# Side-chain changes in a minibinder against a DnaA C-terminal domain-containing protein

The target was a bacterial protein containing a chromosomal replication initiator DnaA C-terminal domain, and the sequence used may represent only one domain of it. The site was largely helical, with a short loop, and mixed nonpolar, polar and charged side chains.

Target sequence: MRIFVQDQDSGPEGDERILGDSDFVEKVLSQASEQMERRYRLKAEGWTLTKITERVAEIFGIEKDQVVVAGKQPDRVRARSVLAYWAIRELGLTATEVGKYLGLSKSAVSRAATRGQKLIIDQSLSLKE

The starting design was a helical minibinder of 63 residues: SLQEKIATFVSRVIASAKENSYDLKEALKASGSAKEILKALERFVKNVPKDVQELFEELKAQI

All structures and binding effects described here were predicted by computation, and none was measured in a laboratory. In each round, a script changed the incumbent, meaning the best design so far, and the variant was compared with it.

## Round 1: Glu4 to Ala, Ser11 to Leu and Lys29 to Arg

Binder Glu4 and Ser11, in helix 1, became Ala and Leu, and Lys29, in helix 2, became Arg. The starting design had no reliable placement on the target, so none had known contacts. Predicted binding was reduced. The variant could not be placed reliably either, leaving the decline unexplained.

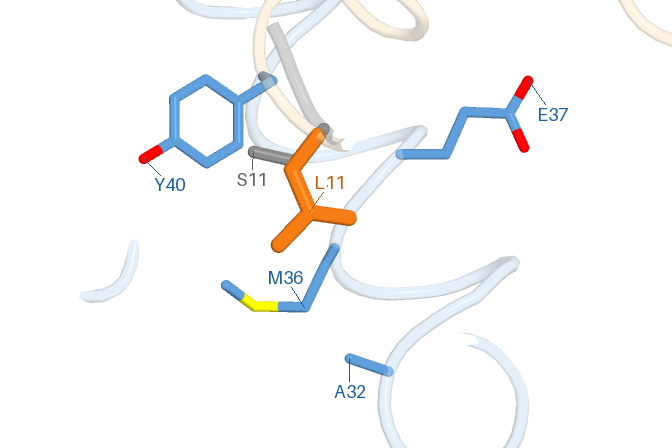
Binder Ser11 to Leu near target Ala32, Met36 and Tyr40, with the old binder overlaid on the new pose, the old side chain gray, the new one orange and target residues blue. Only one of the repeated predictions is pictured each time, with dashes for its possible hydrogen bonds; only those that persist from model to model count as bonds in the text.

## Round 2: Ala7 to Glu

Binder Ala7, in helix 1 and without assignable contacts, became Glu. Computed binding went down. The change added bulk and negative charge, but with the pose still uncertain, their effects could not be separated.

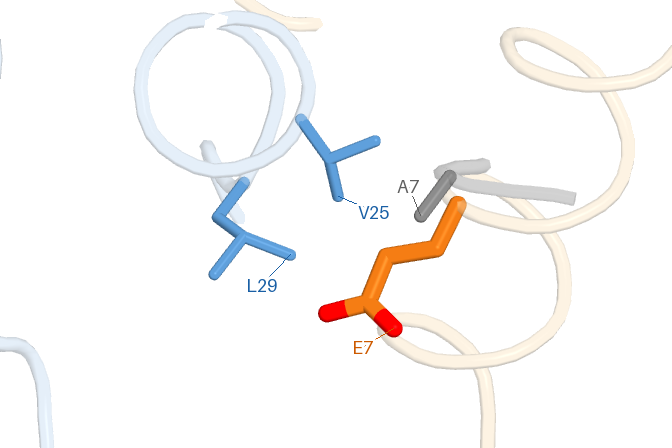
Binder Ala7 to Glu near target Val25 and Leu29, with the old binder overlaid on the new pose.

## Round 3: Gln3 to Glu, Ala7 to Lys and Lys50 to Gln

Binder Gln3 and Ala7 became Glu and Lys, while Lys50, in helix 4, became Gln. None had established partners. This variant was predicted to bind worse, and again no dependable interface emerged to suggest why.

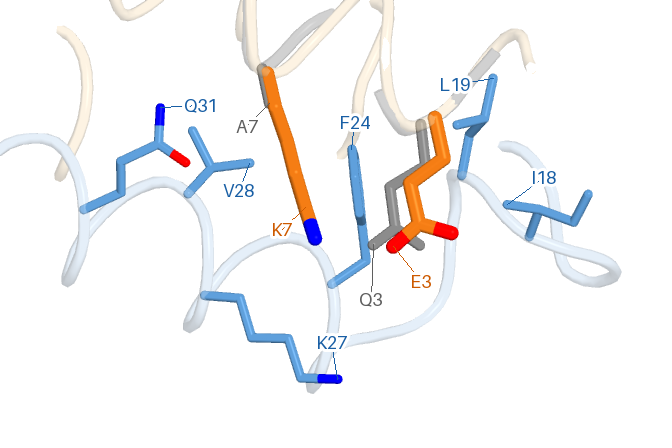
Binder Ala7 to Lys and Gln3 to Glu near target Phe24, Lys27, Val28 and Gln31, with the old binder overlaid on the new pose.

## Round 4: Glu54 to Tyr, Leu55 to Ala and Ile63 to Leu

In helix 4, binder Glu54 and Leu55 became Tyr and Ala, and the terminal Ile63 became Leu; their contacts were likewise unknown. Predicted affinity was lower. The placement stayed unresolved, and the starting design remained the incumbent.

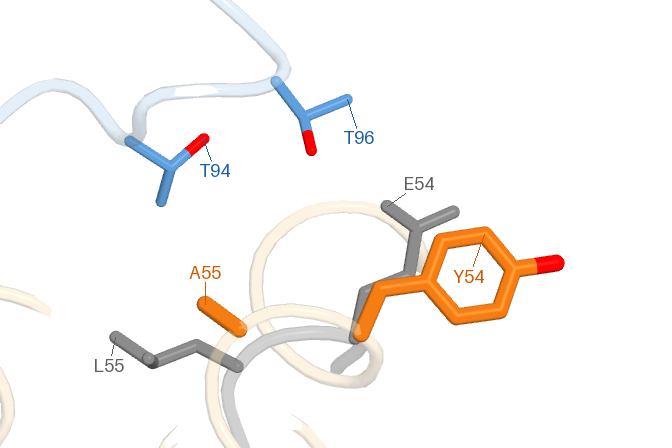
Binder Glu54 to Tyr and Leu55 to Ala near target Thr94 and Thr96.

## Round 5: Arg12 to Tyr

Binder Arg12, in helix 1 and also without defined contacts, became Tyr. The change was predicted to improve binding and was carried forward. A credible pose appeared, in which Tyr12 rested against target Ile3 and Gly92 and hydrogen-bonded to the Gly92 backbone. Glycine leaves its backbone accessible, and a flat ring tipped with a hydroxyl probably suited that surface.

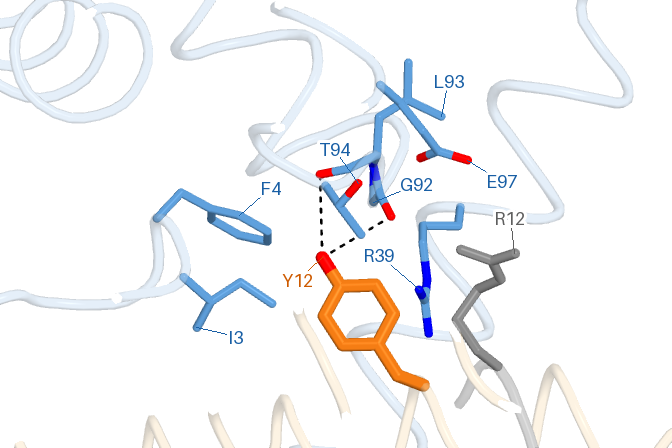
Binder Arg12 to Tyr with target Ile3, Arg39 and Gly92.

## Round 6: Ile6 to Leu, Lys25 to Arg and Glu26 to Gln

Binder Ile6, which lay against target Phe24 and Val28, became Leu. Lys25 and Glu26, in helix 2 and without persistent target contacts, became Arg and Gln. Computed binding went up, making this variant the incumbent.

Leu6 kept the same nonpolar partners, Arg25 only grazed target Met36, and Gln26 stayed unengaged. Leucine favors helices more than isoleucine does, which may have helped, but no change was tested alone.

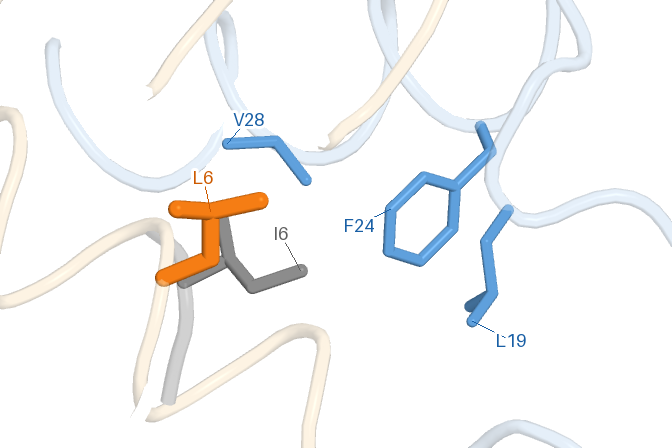
Binder Ile6 to Leu with target Leu19, Phe24 and Val28.

## Round 7: Glu54 to Gln

Binder Glu54, which formed a salt bridge with target Lys106, became Gln. The change was predicted to impair binding and was discarded. Gln54 held no lasting contact with the target. Because the two side chains are nearly the same size, the negative charge was probably what mattered.

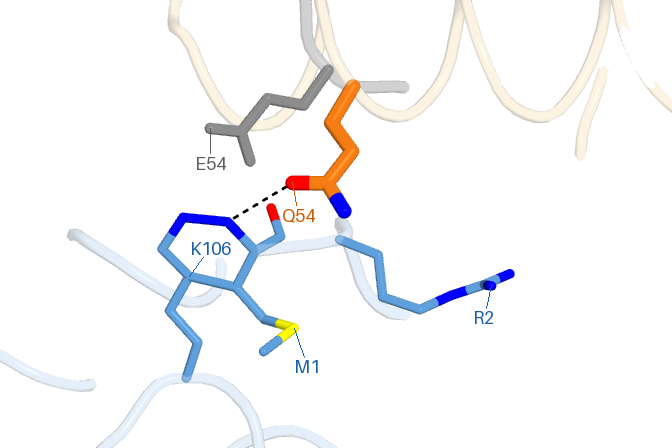
Binder Glu54 to Gln with target Met1, Arg2 and Lys106.

## Round 8: Leu6 to Phe, Ile14 to Trp and Ala34 to Phe

Binder Leu6, against target Phe24 and Val28, became Phe, and Ile14, against target Met36, became Trp. Binder Ala34, in helix 3, became Phe; it had touched target Leu19 and shared a backbone hydrogen bond with it.

Predicted affinity was far lower, and the variant was set aside. It had no reliable pose. The added rings may have crowded the interface, though no single one could be blamed.

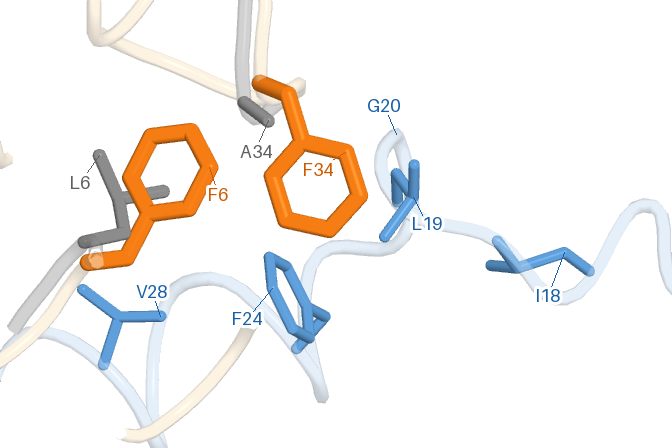
Binder Ala34 to Phe and Leu6 to Phe near target Leu19, Phe24 and Val28, with the variant overlaid on the earlier pose.

## Round 9: Tyr12 to Arg

Binder Tyr12, now lying against target Arg39 and Gly92 and hydrogen-bonded to the Gly92 backbone, was returned to Arg. Predicted binding was reduced, so the incumbent kept Tyr.

Arg12 touched target Ile88 but brought its positive charge close to target Arg39. Elsewhere, binder Pro49 gained contact with target Thr94, while binder Asp51 lost its hydrogen bonds to target Thr94 and Thr96. Uncompensated repulsion and the lost bonds plausibly accounted for the decline.

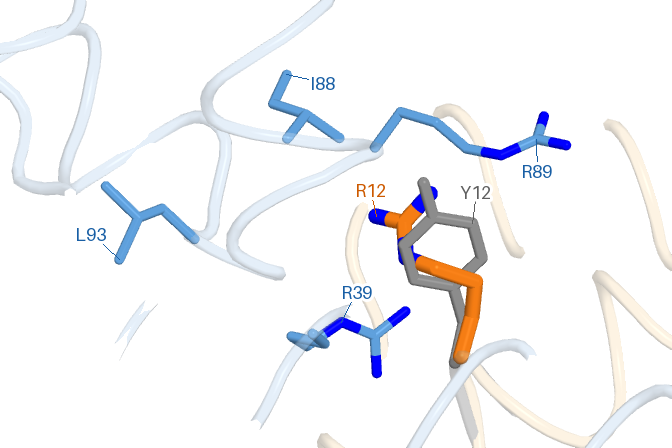
Binder Tyr12 to Arg with target Arg39, Ile88 and Leu93, with the old binder overlaid on the new pose.

## Round 10: Gln3 to Arg

Binder Gln3, which touched target Phe24 and hydrogen-bonded to target Gln31, became Arg. The variant was predicted to bind worse and was not kept. Arg3 reached target Phe24, Lys27 and Val28, but lacked the hydrogen bond and placed a positive charge beside Lys27. The wider contact apparently did not offset these costs.

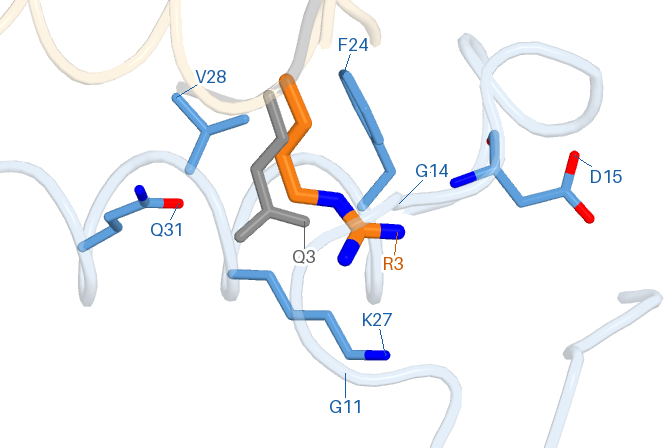
Binder Gln3 to Arg with target Phe24, Lys27, Val28 and Gln31.

## Round 11: Thr8 to Asp, Tyr12 to Arg and Val48 to Ala

Binder Thr8, a helix 1 residue hydrogen-bonded to target Gln35, became Asp. Binder Tyr12, against target Arg39 and Gly92, became Arg, and Val48, a loop residue with no regular target contact, became Ala. Predicted binding was greatly improved, and all three changes passed into the new incumbent.

The pose shifted. Asp8 formed a salt bridge with target Arg39, and Arg12, though still near that charge, hydrogen-bonded to the backbones of target Ile88, Gly92 and Leu93. Ala48 remained unengaged. Binder Ser33 and Asp51 gained contact with target Asp21 and Lys106, respectively, while binder Leu2 and Ala34 lost their hold on target Leu19, and binder Glu4 lost a salt bridge with target Arg89.

Since Arg12 alone had reduced predicted binding, its context evidently mattered. Asp8 may have offset the repulsion, letting arginine donate hydrogen bonds to backbone carbonyls, although a contribution from Ala48 could not be excluded.

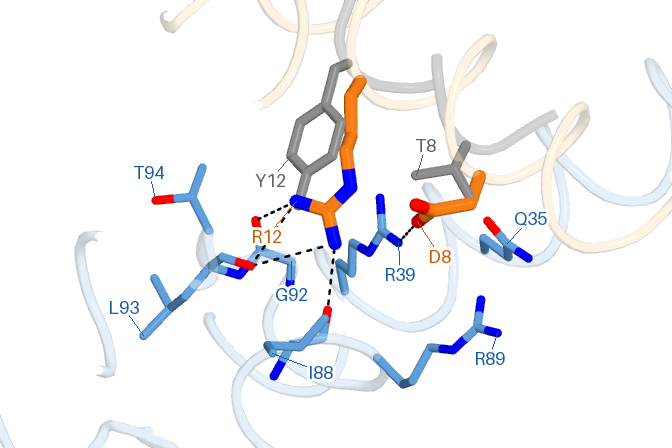
Binder Tyr12 to Arg and Thr8 to Asp with target Gln35, Arg39, Ile88, Gly92 and Leu93.

## Round 12: Leu6 to Asn, Ile14 to Lys and Ala34 to Phe

Binder Leu6 and Ile14, still covering target Phe24, Val28 and Met36, became Asn and Lys. Binder Ala34, now just brushing target Phe24, became Phe. Computed binding went down sharply, and the incumbent stood.

No trustworthy pose remained. Polar groups on a nonpolar surface were one possible cause; Phe34, shared with round 8, was another.

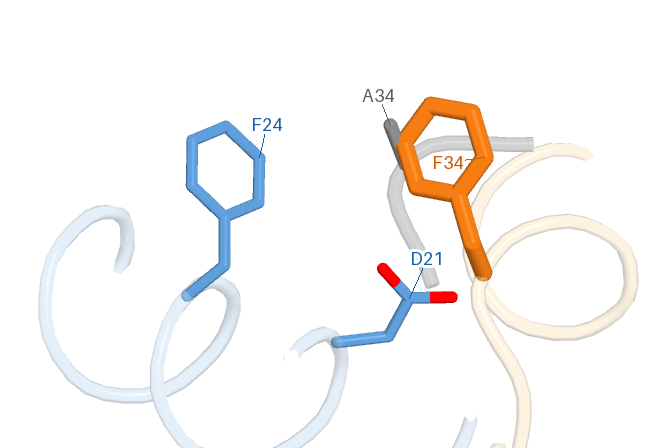
Binder Ala34 to Phe near target Asp21 and Phe24, with the variant overlaid on the earlier pose.

## Round 13: Ser21 to Ala

Binder Ser21, in helix 2 and without sustained target contact, became Ala. Predicted binding was essentially unchanged, and Ser was retained. Ala21 also stayed clear of the target, which probably explained the tolerance. Elsewhere, binder Ala34 regained its backbone bond with target Leu19, and binder Ser33 lost contact with target Asp21.

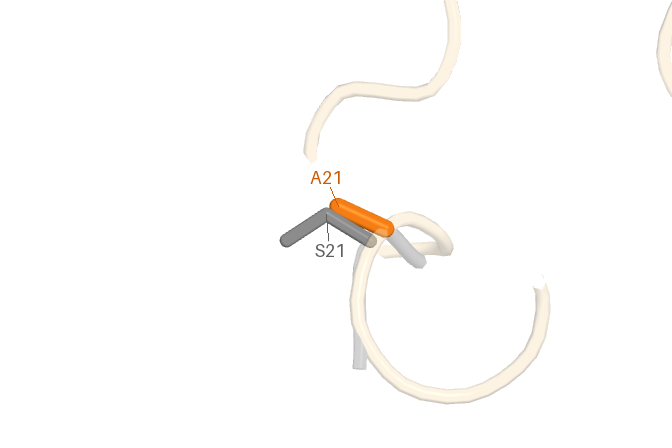
Binder Ser21 to Ala, with no target residue close enough to be drawn.

## Round 14: Ser11 to Phe, Arg12 to Glu and Ser33 to Gln

Binder Ser11, which touched target Ala32 and Met36 and hydrogen-bonded to target Gln35 and Arg39, became Phe. Binder Arg12, bonded to the target backbone around Gly92, became Glu, and Ser33, in a loop against target Asp21, became Gln.

The combination was predicted to impair binding severely and was dropped. Its placement was uncertain. Phe cannot reproduce serine's hydrogen bonds, nor can charged Glu donate to carbonyls, so several losses may have compounded.

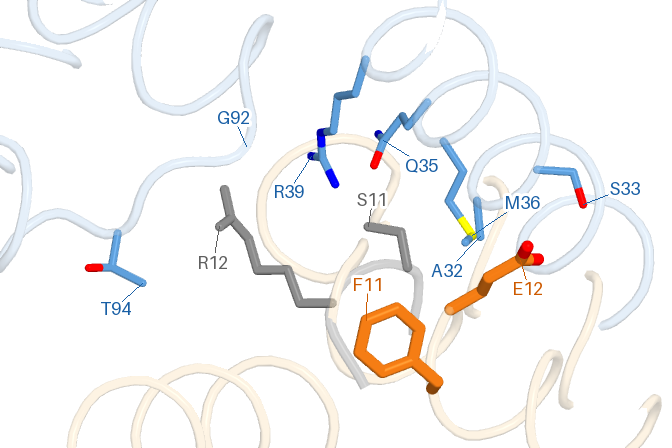
Binder Ser11 to Phe and Arg12 to Glu near target Gln35, Met36, Arg39 and Gly92, with the variant overlaid on the earlier pose.

## Round 15: Gln3 to Asn

Binder Gln3, now against target Phe24 and Lys27 and hydrogen-bonded to target Gln31, became Asn. Predicted affinity was much lower, so Gln stayed.

Asn3 kept only the Phe24 contact, and binder Ala7 lost contact with target Val28. Asparagine carries the same amide on a shorter chain and probably could not reach target Gln31. Together with round 10, this suggested that both length and chemistry mattered here.

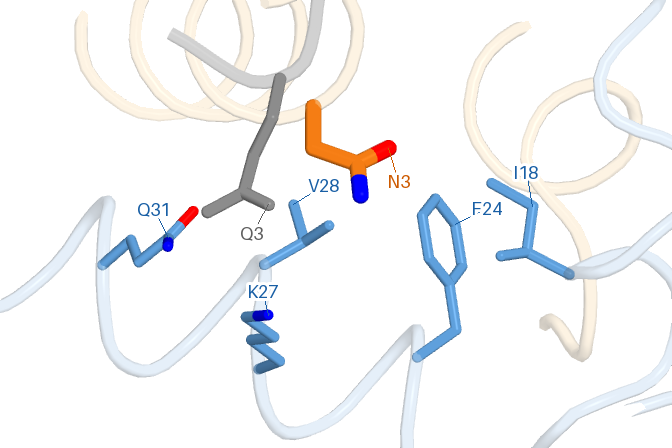
Binder Gln3 to Asn with target Phe24, Lys27 and Gln31.

## Round 16: Glu4 to Gln, Ala7 to Tyr and Glu54 to Leu

Binder Glu4, only lightly touching target Gln31, Gln35 and Arg89, became Gln. Binder Ala7, nestled among target Val28, Gln31 and Ala32, became Tyr, and Glu54, paired with target Lys106, became Leu.

The variant was predicted to bind far worse and was rejected. No dependable pose was found. Tyr may have overfilled the space at position 7, and Leu could not form the salt bridge, but their shares were unknown.

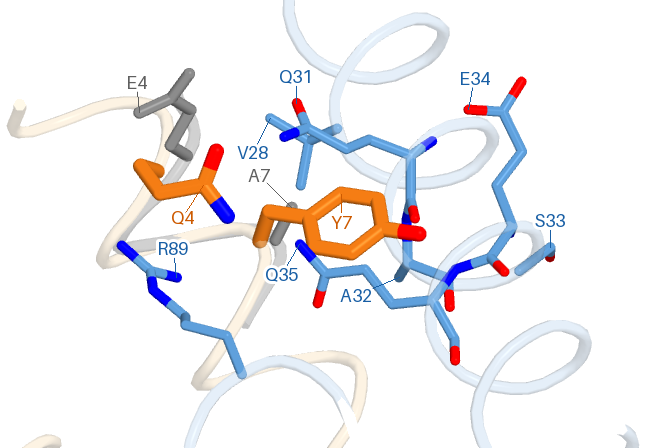
Binder Ala7 to Tyr and Glu4 to Gln near target Val28, Gln31, Ala32 and Arg89, with the variant overlaid on the earlier pose.

## Round 17: Ser31 to Phe, Ser33 to Glu and Glu54 to Gln

The binder's loop residues Ser31, which skimmed target Val25, and Ser33, against target Asp21, became Phe and Glu. Glu54, the partner of target Lys106, became Gln. Predicted binding was strongly reduced, leaving the incumbent in place.

The variant could not be placed reliably. Gln54 had already been unfavorable alone, and repulsion between Glu33 and target Asp21, or the bulk of Phe31, may have added to the cost.

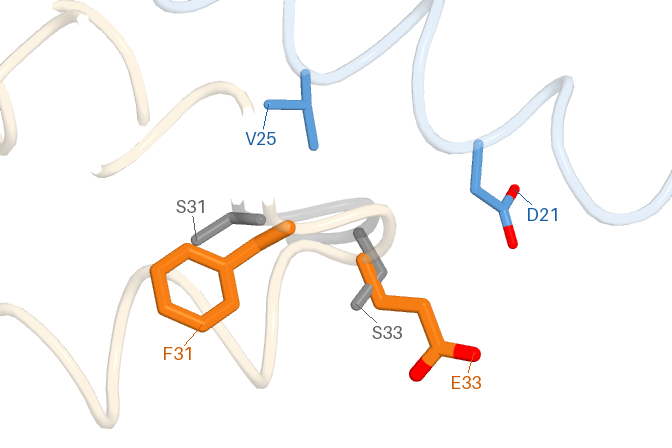
Binder Ser33 to Glu and Ser31 to Phe near target Asp21 and Val25.

## Round 18: Leu2 to Tyr, Ile14 to Tyr and Lys29 to Met

Binder Leu2 and Ile14, against target Phe24 and Met36 respectively, both became Tyr. Binder Lys29, in marginal contact with target Leu29, became Met. Predicted affinity was about the same, and the incumbent was retained.

Tyr14 still lay on target Met36, Tyr2 only brushed target Phe24, and Met29 had no persistent partner. Binder Gln3 lost contact with target Lys27. Position 14 thus appeared able to hold a ring, at least in this combination.

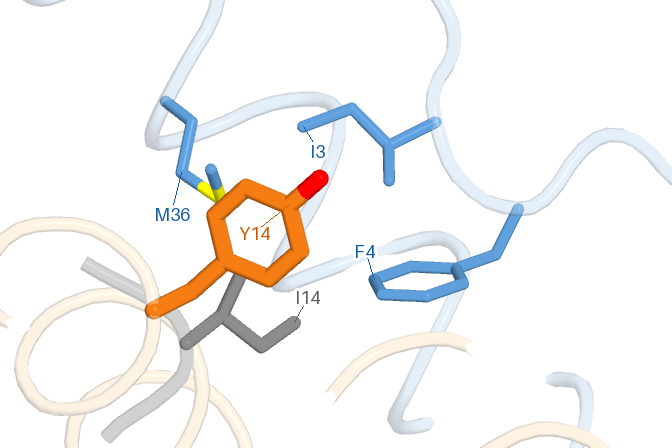
Binder Ile14 to Tyr with target Ile3, Phe4 and Met36.

## The resulting design

The best design was that of round 11, which had a confidently modelled interface and was predicted to bind far better than the start. It carried Leu6, Asp8, Arg25, Gln26 and Ala48, while position 12 had returned to its original Arg.

Final sequence: SLQEKLADFVSRVIASAKENSYDLRQALKASGSAKEILKALERFVKNAPKDVQELFEELKAQI

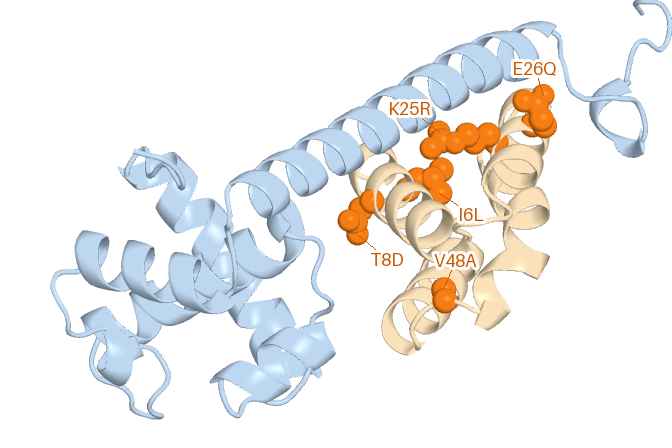
The whole final complex, with the target pale blue, the binder pale orange and side chains that differ from the start as orange spheres.

## What the target wants from a binder

The predictions favored an interface carried mainly by binder helix 1, laid along the target surface from Phe24 to Arg39. Nonpolar side chains at binder positions 2, 6, 10 and 14 covered target Phe24, Val28, Ala32 and Met36, supported by binder Leu28 on target Leu29 and binder Ile37 on target Val25. Small residues appeared to suit binder positions 7 and 11, with Ser11 also supplying hydrogen bonds.

Among polar contacts, the predictions favored binder Gln3 reaching target Gln31, and binder Arg12 bonding to the target backbone around Gly92 when accompanied by Asp8, the partner of target Arg39. Without Asp8 and Ala48, Tyr was preferred at position 12. On helix 4, binder Asp51 hydrogen-bonded to target Ala95 and Thr96, and a negative charge at binder position 54 was favored opposite target Lys106.

The predictions argued against shortening binder Gln3, neutralizing binder Glu54, or placing uncompensated positive charge beside target Lys27 or Arg39. Bulky residues at binder positions 7, 11 and 34, and polar ones at 6 and 14, also appeared best avoided, although that evidence came mostly from combined changes.